# Redesigning a three-helix minibinder against a HIPK1-like kinase

## Target and site

The target was a homeodomain-interacting protein kinase 1-like protein from Atlantic mackerel (*Scomber scombrus*), possibly a single domain of it. HIPK proteins are serine/threonine kinases.

Target sequence: MGTTSSSSADDSCIEDYKFLSRLGYGGFGDVFKCVDKRTKKIVALKVSNRPWGLVREASMLKKLMDHKLDQCNIVKFYNSFGTDRCLVFEPLDISLKGHLAETKVVMQLQDIRTVIEQMAEALDALKKIGVIHSDVNTNNIMLMDRVRPFRVKLIDFGMAISTCSAEQSHIDHGYSNR

The site centred on helical residues between Leu109 and Lys127. Ile112, Ile116, Ala120 and Leu123 offered greasy surface, while Arg113, Glu117, Glu121, Asp124 and Lys127 added charge. Loop residues around Met107 and from Gly130 to Thr138 bordered it, along with Ile141, Ile161 and Thr163.

The binder was a 67-residue minibinder with three helices, the first and third supplying most of the contacts.

Starting design: MRVREFVKKLKEIVQTVNDKKELKKQLKDLLAEFFDDDDDDDDDDDDDDDDKRFLEAFDDLIDALFN

Predicted complex (target, then binder):
Amino acid sequence: MGTTSSSSADDSCIEDYKFLSRLGYGGFGDVFKCVDKRTKKIVALKVSNRPWGLVREASMLKKLMDHKLDQCNIVKFYNSFGTDRCLVFEPLDISLKGHLAETKVVMQLQDIRTVIEQMAEALDALKKIGVIHSDVNTNNIMLMDRVRPFRVKLIDFGMAISTCSAEQSHIDHGYSNR
Amino acid sequence: MRVREFVKKLKEIVQTVNDKKELKKQLKDLLAEFFDDDDDDDDDDDDDDDDKRFLEAFDDLIDALFN
Repeated sequence: MGTTSSSSADDSCIEDYKFLSRLGYGGFGDVFKCVDKRTKKIVALKVSNRPWGLVREASMLKKLMDHKLDQCNIVKFYNSFGTDRCLVFEPLDISLKGHLAETKVVMQLQDIRTVIEQMAEALDALKKIGVIHSDVNTNNIMLMDRVRPFRVKLIDFGMAISTCSAEQSHIDHGYSNR
Repeated sequence: MRVREFVKKLKEIVQTVNDKKELKKQLKDLLAEFFDDDDDDDDDDDDDDDDKRFLEAFDDLIDALFN
């Protein structure tokens, strides 16, 4: 009986996902819309084209989820696998940039209000745990759906960094900062 | 804590200003107020750079949303 291939509990592999379409691409690799064969739910799968994978982004995302920042307008990260070459996220609809390009209309005042408030909440939550996203723009703000009032989430922590003041303060004191 | 105070003032402006042009103006004025507070700390304190990056991200976002 094969206890062979699995390296640990929660060890997913690429064959656990049925690829439906390609959602995007960039220097990191590709993002695919997939069905998770185990749960039958739609997910977004970010796949690295680099041998060192998305290790820093995965580590950052785990920190964000540990602090429950998915409740603060930040994309929900489910897990990673394949030595962090593959990151699994909740699916989202369209970037704000894509939405503005499709509609070709200026944003209504009520839409501007709710987007600014939601992004302020996300960035404040990141600041509280010493994280800077470093790449905030309308490509990295996603609508959950097209229903008003818009609900938006911040994505793509590939450029995110930990702040020196928060880390240095905790490290210098030998405190329980992780 | 410049960011927490910024966020508090930002939310107040967003909730009370009912004219799109005036809203943009007040948000830009708020950003300028907080950028000015950081100018004296250009001597490579990483906290000041992080606050500047945070404010720059909002400045870019405001430009995109009102454009």

All structures and all effects on binding reported here were computed by a prediction model; none was measured at the bench. Each trial was compared with the reference, meaning the best design so far.

## Trial 1: V14R, L23G, F58I

With V14R on helix 1, L23G on helix 2 and F58I on helix 3, the design was expected to be a weaker binder, and the reference stayed. Val14 had rested against target Arg113, Ile116 and Glu117; Arg14 kept only its backbone hydrogen bond to Arg113. Ile58 still touched Ala120 and Leu123, as Phe58 had, and Gly23 made only faint contact. Binder Lys11 gained a salt bridge with Glu121, but Asn18 lost its hydrogen bond to Arg113. A likely factor was that a charged side chain suits the ground beside Ile116 less well than valine.

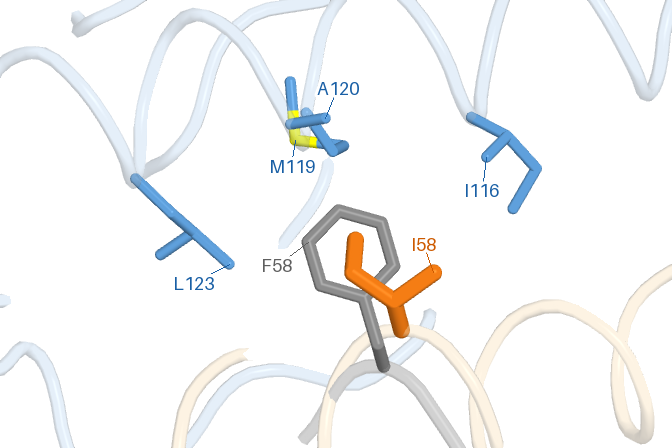
F58I on helix 3 near target residues Ile116, Met119, Ala120 and Leu123, with the old side chain gray, the new one orange and the target's residues blue. Here and below, any dashes link polar atoms that lie close in one sampled model; the discussion ignores those that don't recur across predictions.

## Trial 2: V3Q, V14R, A57S

V3Q, V14R and A57S together sent predicted affinity down sharply, so the reference was kept. Val3, near the start of helix 1, had lain against target Lys127; Gln3 only grazed Asp124. Arg14 kept contact with Arg113 but lost Ile116 and Glu117, and Ser57 on helix 3 touched Val136 more lightly than alanine had. The whole binder also shifted in its modelled pose, and Lys20 lost its contacts with Met107 and Ile112. Placing Arg14 against Arg113 set like charges together, which may have contributed.

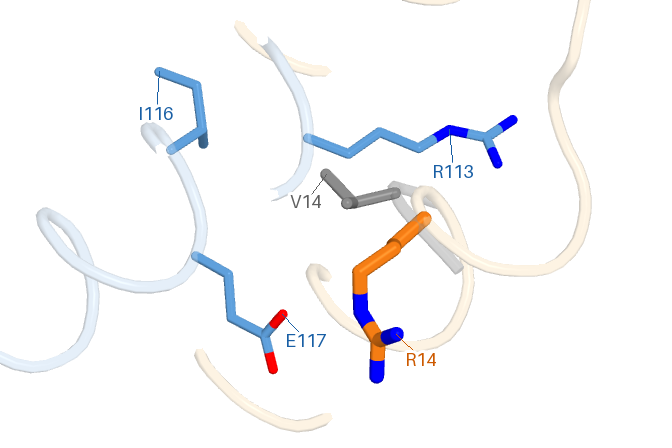
V14R on helix 1 near target residues Arg113, Ile116 and Glu117.

## Trial 3: V3T, K20E, D50S

V3T, K20E and D50S left computed binding about level, and the reference did not change. Thr3 held the contact with target Lys127. On helix 2, Lys20 had hydrogen-bonded to the backbone of Met107 and leaned on Ile112; Glu20 made only light contact there. Ser50 on helix 3 stayed against Ile132 but lost Thr163. These modest losses had no clear predicted cost in this combination.

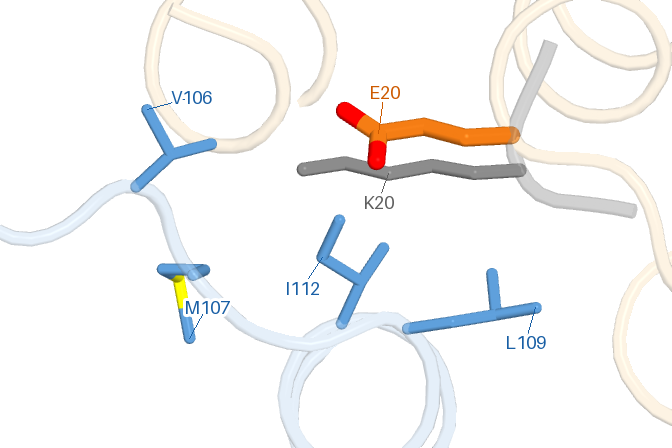
K20E on helix 2 near target residues Val106, Met107, Leu109 and Ile112.

## Trial 4: L27Y, F58Y, F66L

The mutations L27Y, F58Y and F66L made a design expected to bind more weakly, and it was not carried forward. Tyr58 kept the contacts of Phe58 with Ala120 and Leu123 and added a side-chain hydrogen bond to the backbone of Ala120. Leu66, near the end of helix 3, still met Ile112. Tyr27 on helix 2 lost a slight touch on Ile116, while Asn18 lost its hydrogen bond to Arg113. The contacts do not settle which change mattered.

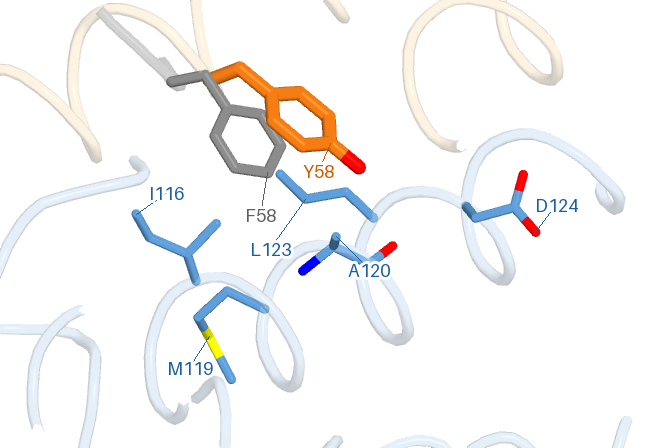
F58Y on helix 3 near target residues Ile116, Met119, Ala120, Leu123 and Asp124.

## Trial 5: V14Q, D51E, F58H

For V14Q, D51E and F58H, predicted affinity fell heavily, and the reference stood. In the reference, Val14 met Ile116, Asp51 on helix 3 formed a salt bridge with target Lys127, and Phe58 covered Ala120 and Leu123. The model could not place the variant with confidence, so its new contacts cannot be read. Gln14 and His58 both put polar groups against greasy surface, a plausible part of the problem.

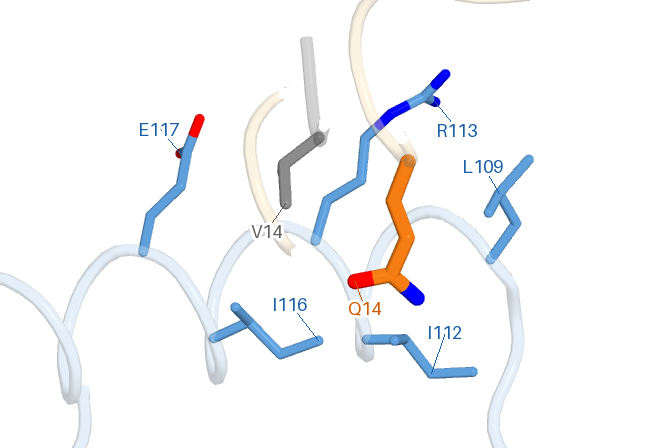
V14Q, with the variant laid onto the earlier design's pose, near target residues Leu109, Ile112, Arg113, Ile116 and Glu117.

## Trial 6: K20F, D51K, A57V

K20F, D51K and A57V together gave a much weaker predicted binder, leaving the reference in place. Phe20 kept Ile112 but lost the hydrogen bond to the backbone of Met107. Val57 still touched Val136. Lys51 had no steady partner, whereas Asp51 had paired with target Lys127. Reversing that charge probably set two positive side chains at odds.

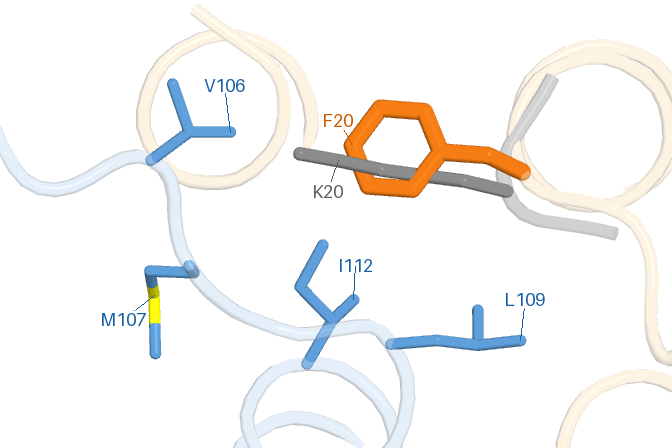
K20F on helix 2 near target residues Val106, Met107, Leu109 and Ile112.

## Trial 7: K20E, L65V, N67D

K20E, L65V and N67D produced no real change in computed binding, and the reference was retained. Glu20 kept contact with Ile112 without the hydrogen bond to Met107. On helix 3, Val65 held Met107 and Ile112 but no longer reached Val115 or Ile116. Asp67, at the chain's end, lost only a faint touch on Val106. Val65 remained greasy, which may be why the shorter side chain was tolerated.

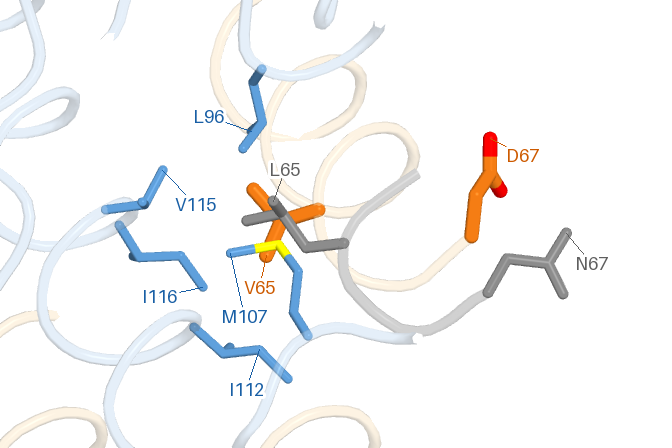
L65V and N67D near target residues Leu96, Met107, Ile112, Val115 and Ile116.

## Trial 8: L10F, D47H, L61V

With L10F, D47H and L61V, computed binding went down, and the reference held. Phe10 on helix 1 kept contact with Ile116. His47, in the loop before helix 3, lost a faint touch on Ala166. Val61 on helix 3 kept Ile141 and met Asn137, but lost Met119. The smaller valine may have filled that greasy spot less well, although Phe58 moved onto Met119.

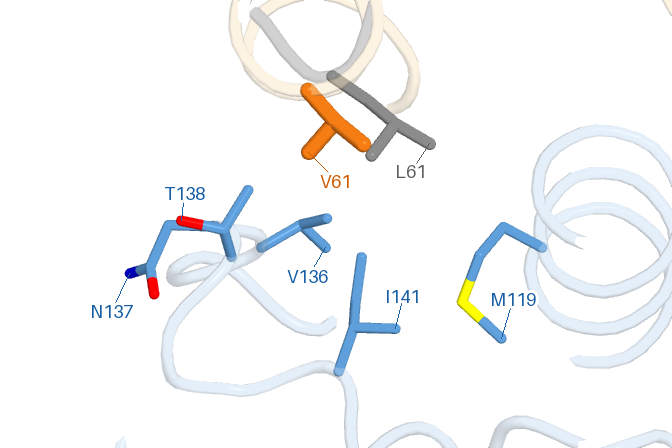
L61V on helix 3 near target residues Met119, Val136, Asn137, Thr138 and Ile141.

## Trial 9: K20L, D47E, L65H

K20L, D47E and L65H were expected to weaken binding greatly, so the reference remained. Leu65 had touched Met107, Ile112, Val115 and Ile116. No trustworthy pose emerged for the variant, which leaves its contacts unknown. Histidine is more polar than leucine and probably suited that greasy patch poorly.

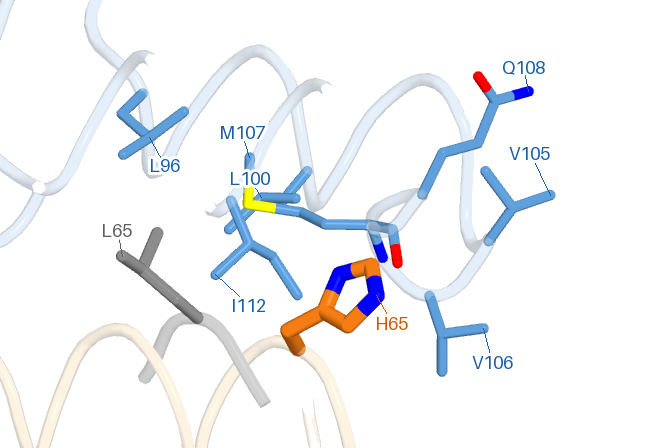
L65H, with the variant laid onto the earlier design's pose, near target residues Leu96, Leu100, Val105, Val106, Met107, Gln108 and Ile112.

## Trial 10: D50M, R53M, A64E

D50M, R53M and A64E, all on helix 3, were expected to give a stronger binder, and this design became the new reference. Met50 met Lys127, Val131, Ile132 and Thr163, where Asp50 had met only the last two. Met53 kept the contact with Ile132. Glu64 hydrogen-bonded to both the side chain and backbone of Thr138, which Ala64 had barely touched. Asp47 also gained a salt bridge with target Lys127. Methionine's long, greasy side chain plausibly suited the surface around Ile132.

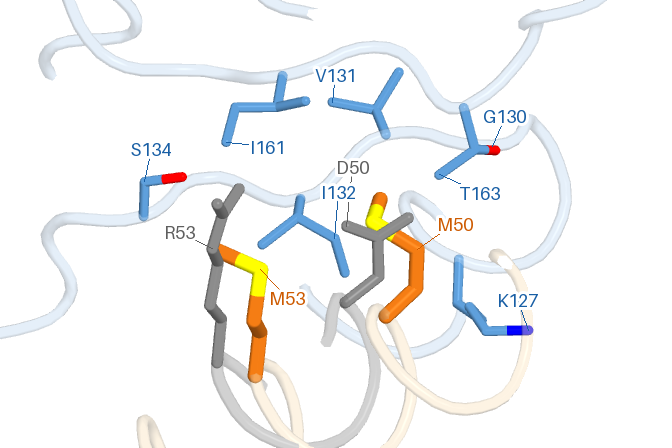
D50M and R53M on helix 3 near target residues Lys127, Gly130, Val131, Ile132, Ser134, Ile161 and Thr163.

## Trial 11: L23W, D47L, F54D

Set against the new reference, L23W, D47L and F54D lowered predicted affinity by a wide margin and were dropped. Trp23 kept Leu109 and added Ile112, but Leu47 lost the salt bridge with Lys127. Asp54 on helix 3 still touched Leu123, as Phe54 had. Elsewhere, Val14 lost its backbone hydrogen bond to Arg113, and Gln15 lost its bond to Glu117. Asp54 put a negative charge in a greasy contact, a likely handicap.

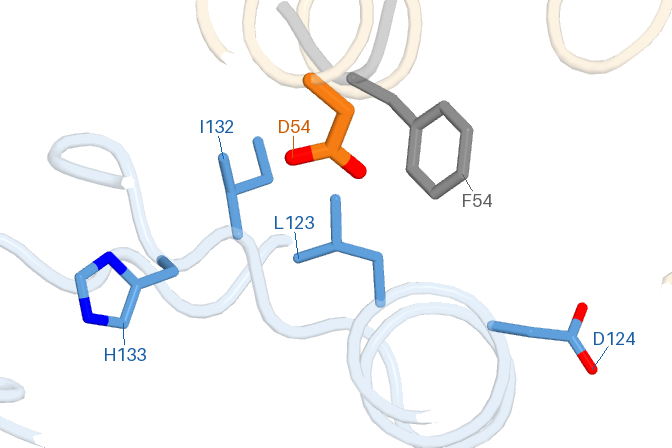
F54D on helix 3 near target residues Leu123, Asp124, Ile132 and His133.

## Trial 12: D47N, A57E, F58M

D47N, A57E and F58M raised computed binding, and the design was carried forward as the reference. Asn47 gave up the salt bridge with Lys127 for a light touch. Glu57 gained a side-chain hydrogen bond to the backbone of Ser134 and met Leu123, where Ala57 had met Val136. Met58 kept Phe58's contacts with Ala120 and Leu123. The new hydrogen bond, beyond the reach of alanine's small greasy side chain, probably helped.

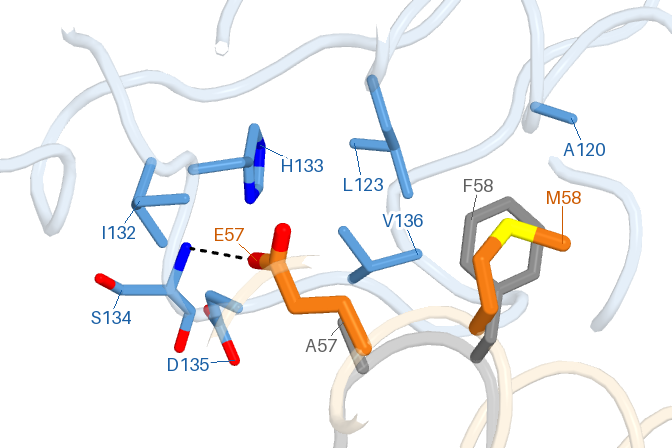
A57E and F58M on helix 3 near target residues Ala120, Leu123, Ile132, His133, Ser134, Asp135 and Val136.

## Trial 13: L10E, D46E, N47Y

L10E, D46E and N47Y made a design expected to bind less well, so the reference stayed. Leu10 had covered Ile116 and Ala120. Glu10 instead formed a salt bridge with Arg113 but sat close to Glu117, and the pose shifted. Glu46 and Tyr47, both in the loop, had no steady contact. Repulsion between Glu10 and target Glu117 may have offset the new salt bridge.

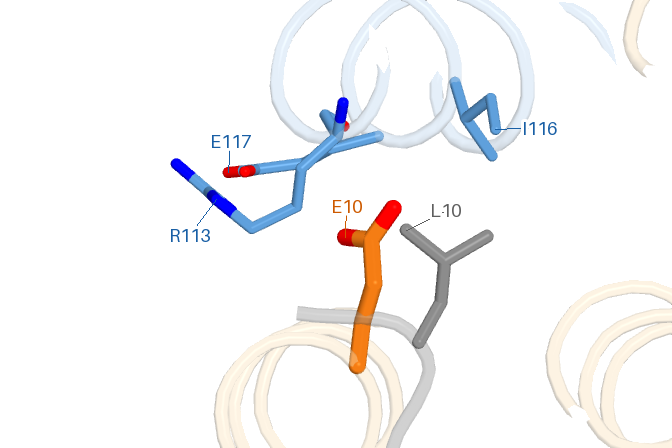
L10E on helix 1, with the old binder laid onto the new pose, near target residues Arg113, Ile116 and Glu117.

## Trial 14: K11A, F54I, L61R

Under K11A, F54I and L61R, predicted affinity dropped steeply, and the reference was unchanged. Lys11 had formed a salt bridge with Glu121, Phe54 had met Leu123 and Asp124, and Leu61 had met Met119, Val136 and Ile141. The variant had no reliable modelled pose. Arg61 would bring charge to a largely greasy spot, a likely reason for part of the loss.

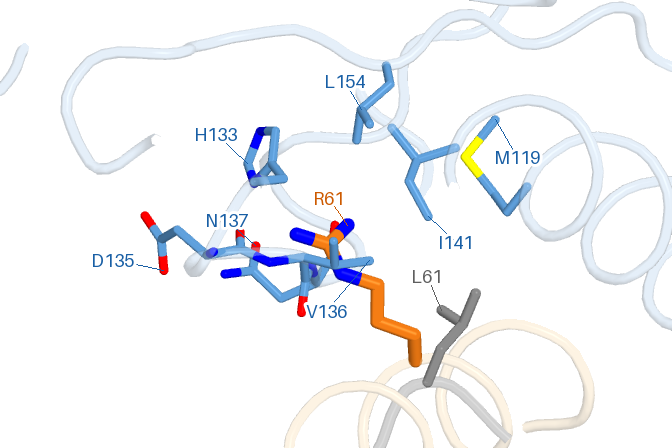
L61R, with the variant laid onto the earlier design's pose, near target residues Met119, His133, Asp135, Val136, Asn137, Ile141 and Leu154.

## Trial 15: N18D, K20A, D46E

N18D, K20A and D46E left predicted affinity essentially where it was, and the reference was kept. Asp18, in the loop after helix 1, replaced Asn18's hydrogen bond to Arg113 with a salt bridge, as its negative charge would allow. Ala20 lost the contacts with Met107 and Ile112, keeping a faint touch on Leu109. Glu46 gained contact with Thr163. Gains and losses may have roughly cancelled.

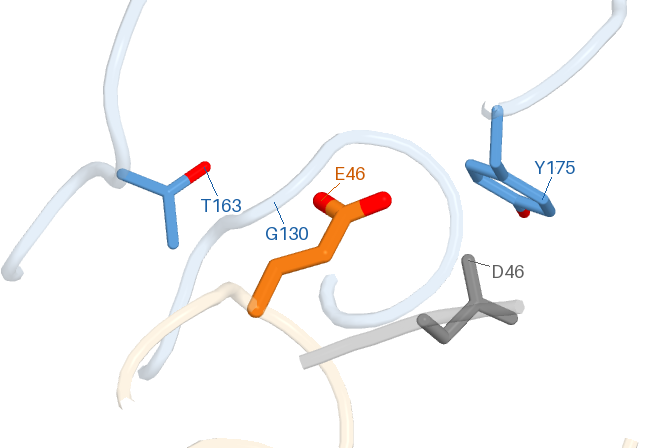
D46E, with the old binder laid onto the new pose, near target residues Gly130, Thr163 and Tyr175.

## The best design

The best design was the one from trial 12, carrying D47N, D50M, R53M, A57E, F58M and A64E. It was expected to be a far stronger binder than the starting design.

Final sequence: MRVREFVKKLKEIVQTVNDKKELKKQLKDLLAEFFDDDDDDDDDDDNDDMDKMFLEEMDDLIDELFN

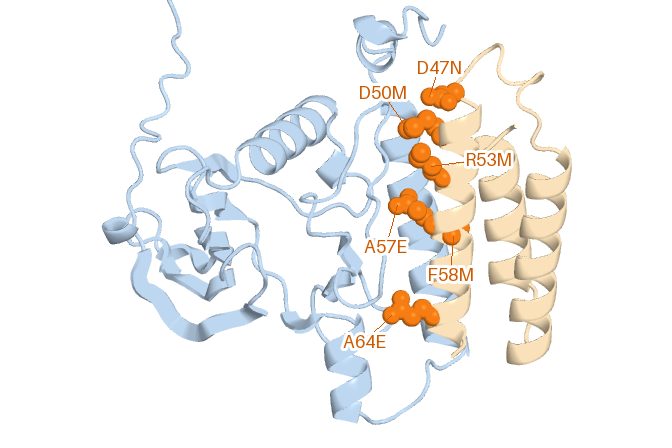
The whole final complex, with the target pale blue, the binder pale orange and the side chains that differ from the start shown as orange spheres.

## What this target wants from a binder

The predictions favored a greasy core on helices 1 and 3. Leucine did best at 10, 61 and 65, though valine at 65 was tolerated. Valine at 14 and phenylalanine at 54 outlasted every replacement tried. At 58, methionine arrived with a gain, while isoleucine, tyrosine and histidine came with losses. Methionine at 50 and 53 appeared to suit the surface around Ile132.

Polar groups looked useful where they had a partner: glutamate at 57 for the backbone of Ser134, glutamate at 64 for Thr138, and aspartate at 51 for Lys127. Position 18 accepted asparagine or aspartate opposite Arg113. Position 20 tolerated glutamate and alanine, so lysine's contacts there seemed dispensable.

The predictions advised against polar or charged side chains at 14, 54, 61 and 65, and against a positive charge at 51. Because mutations were always tried in threes, each lesson about a single position remains an inference.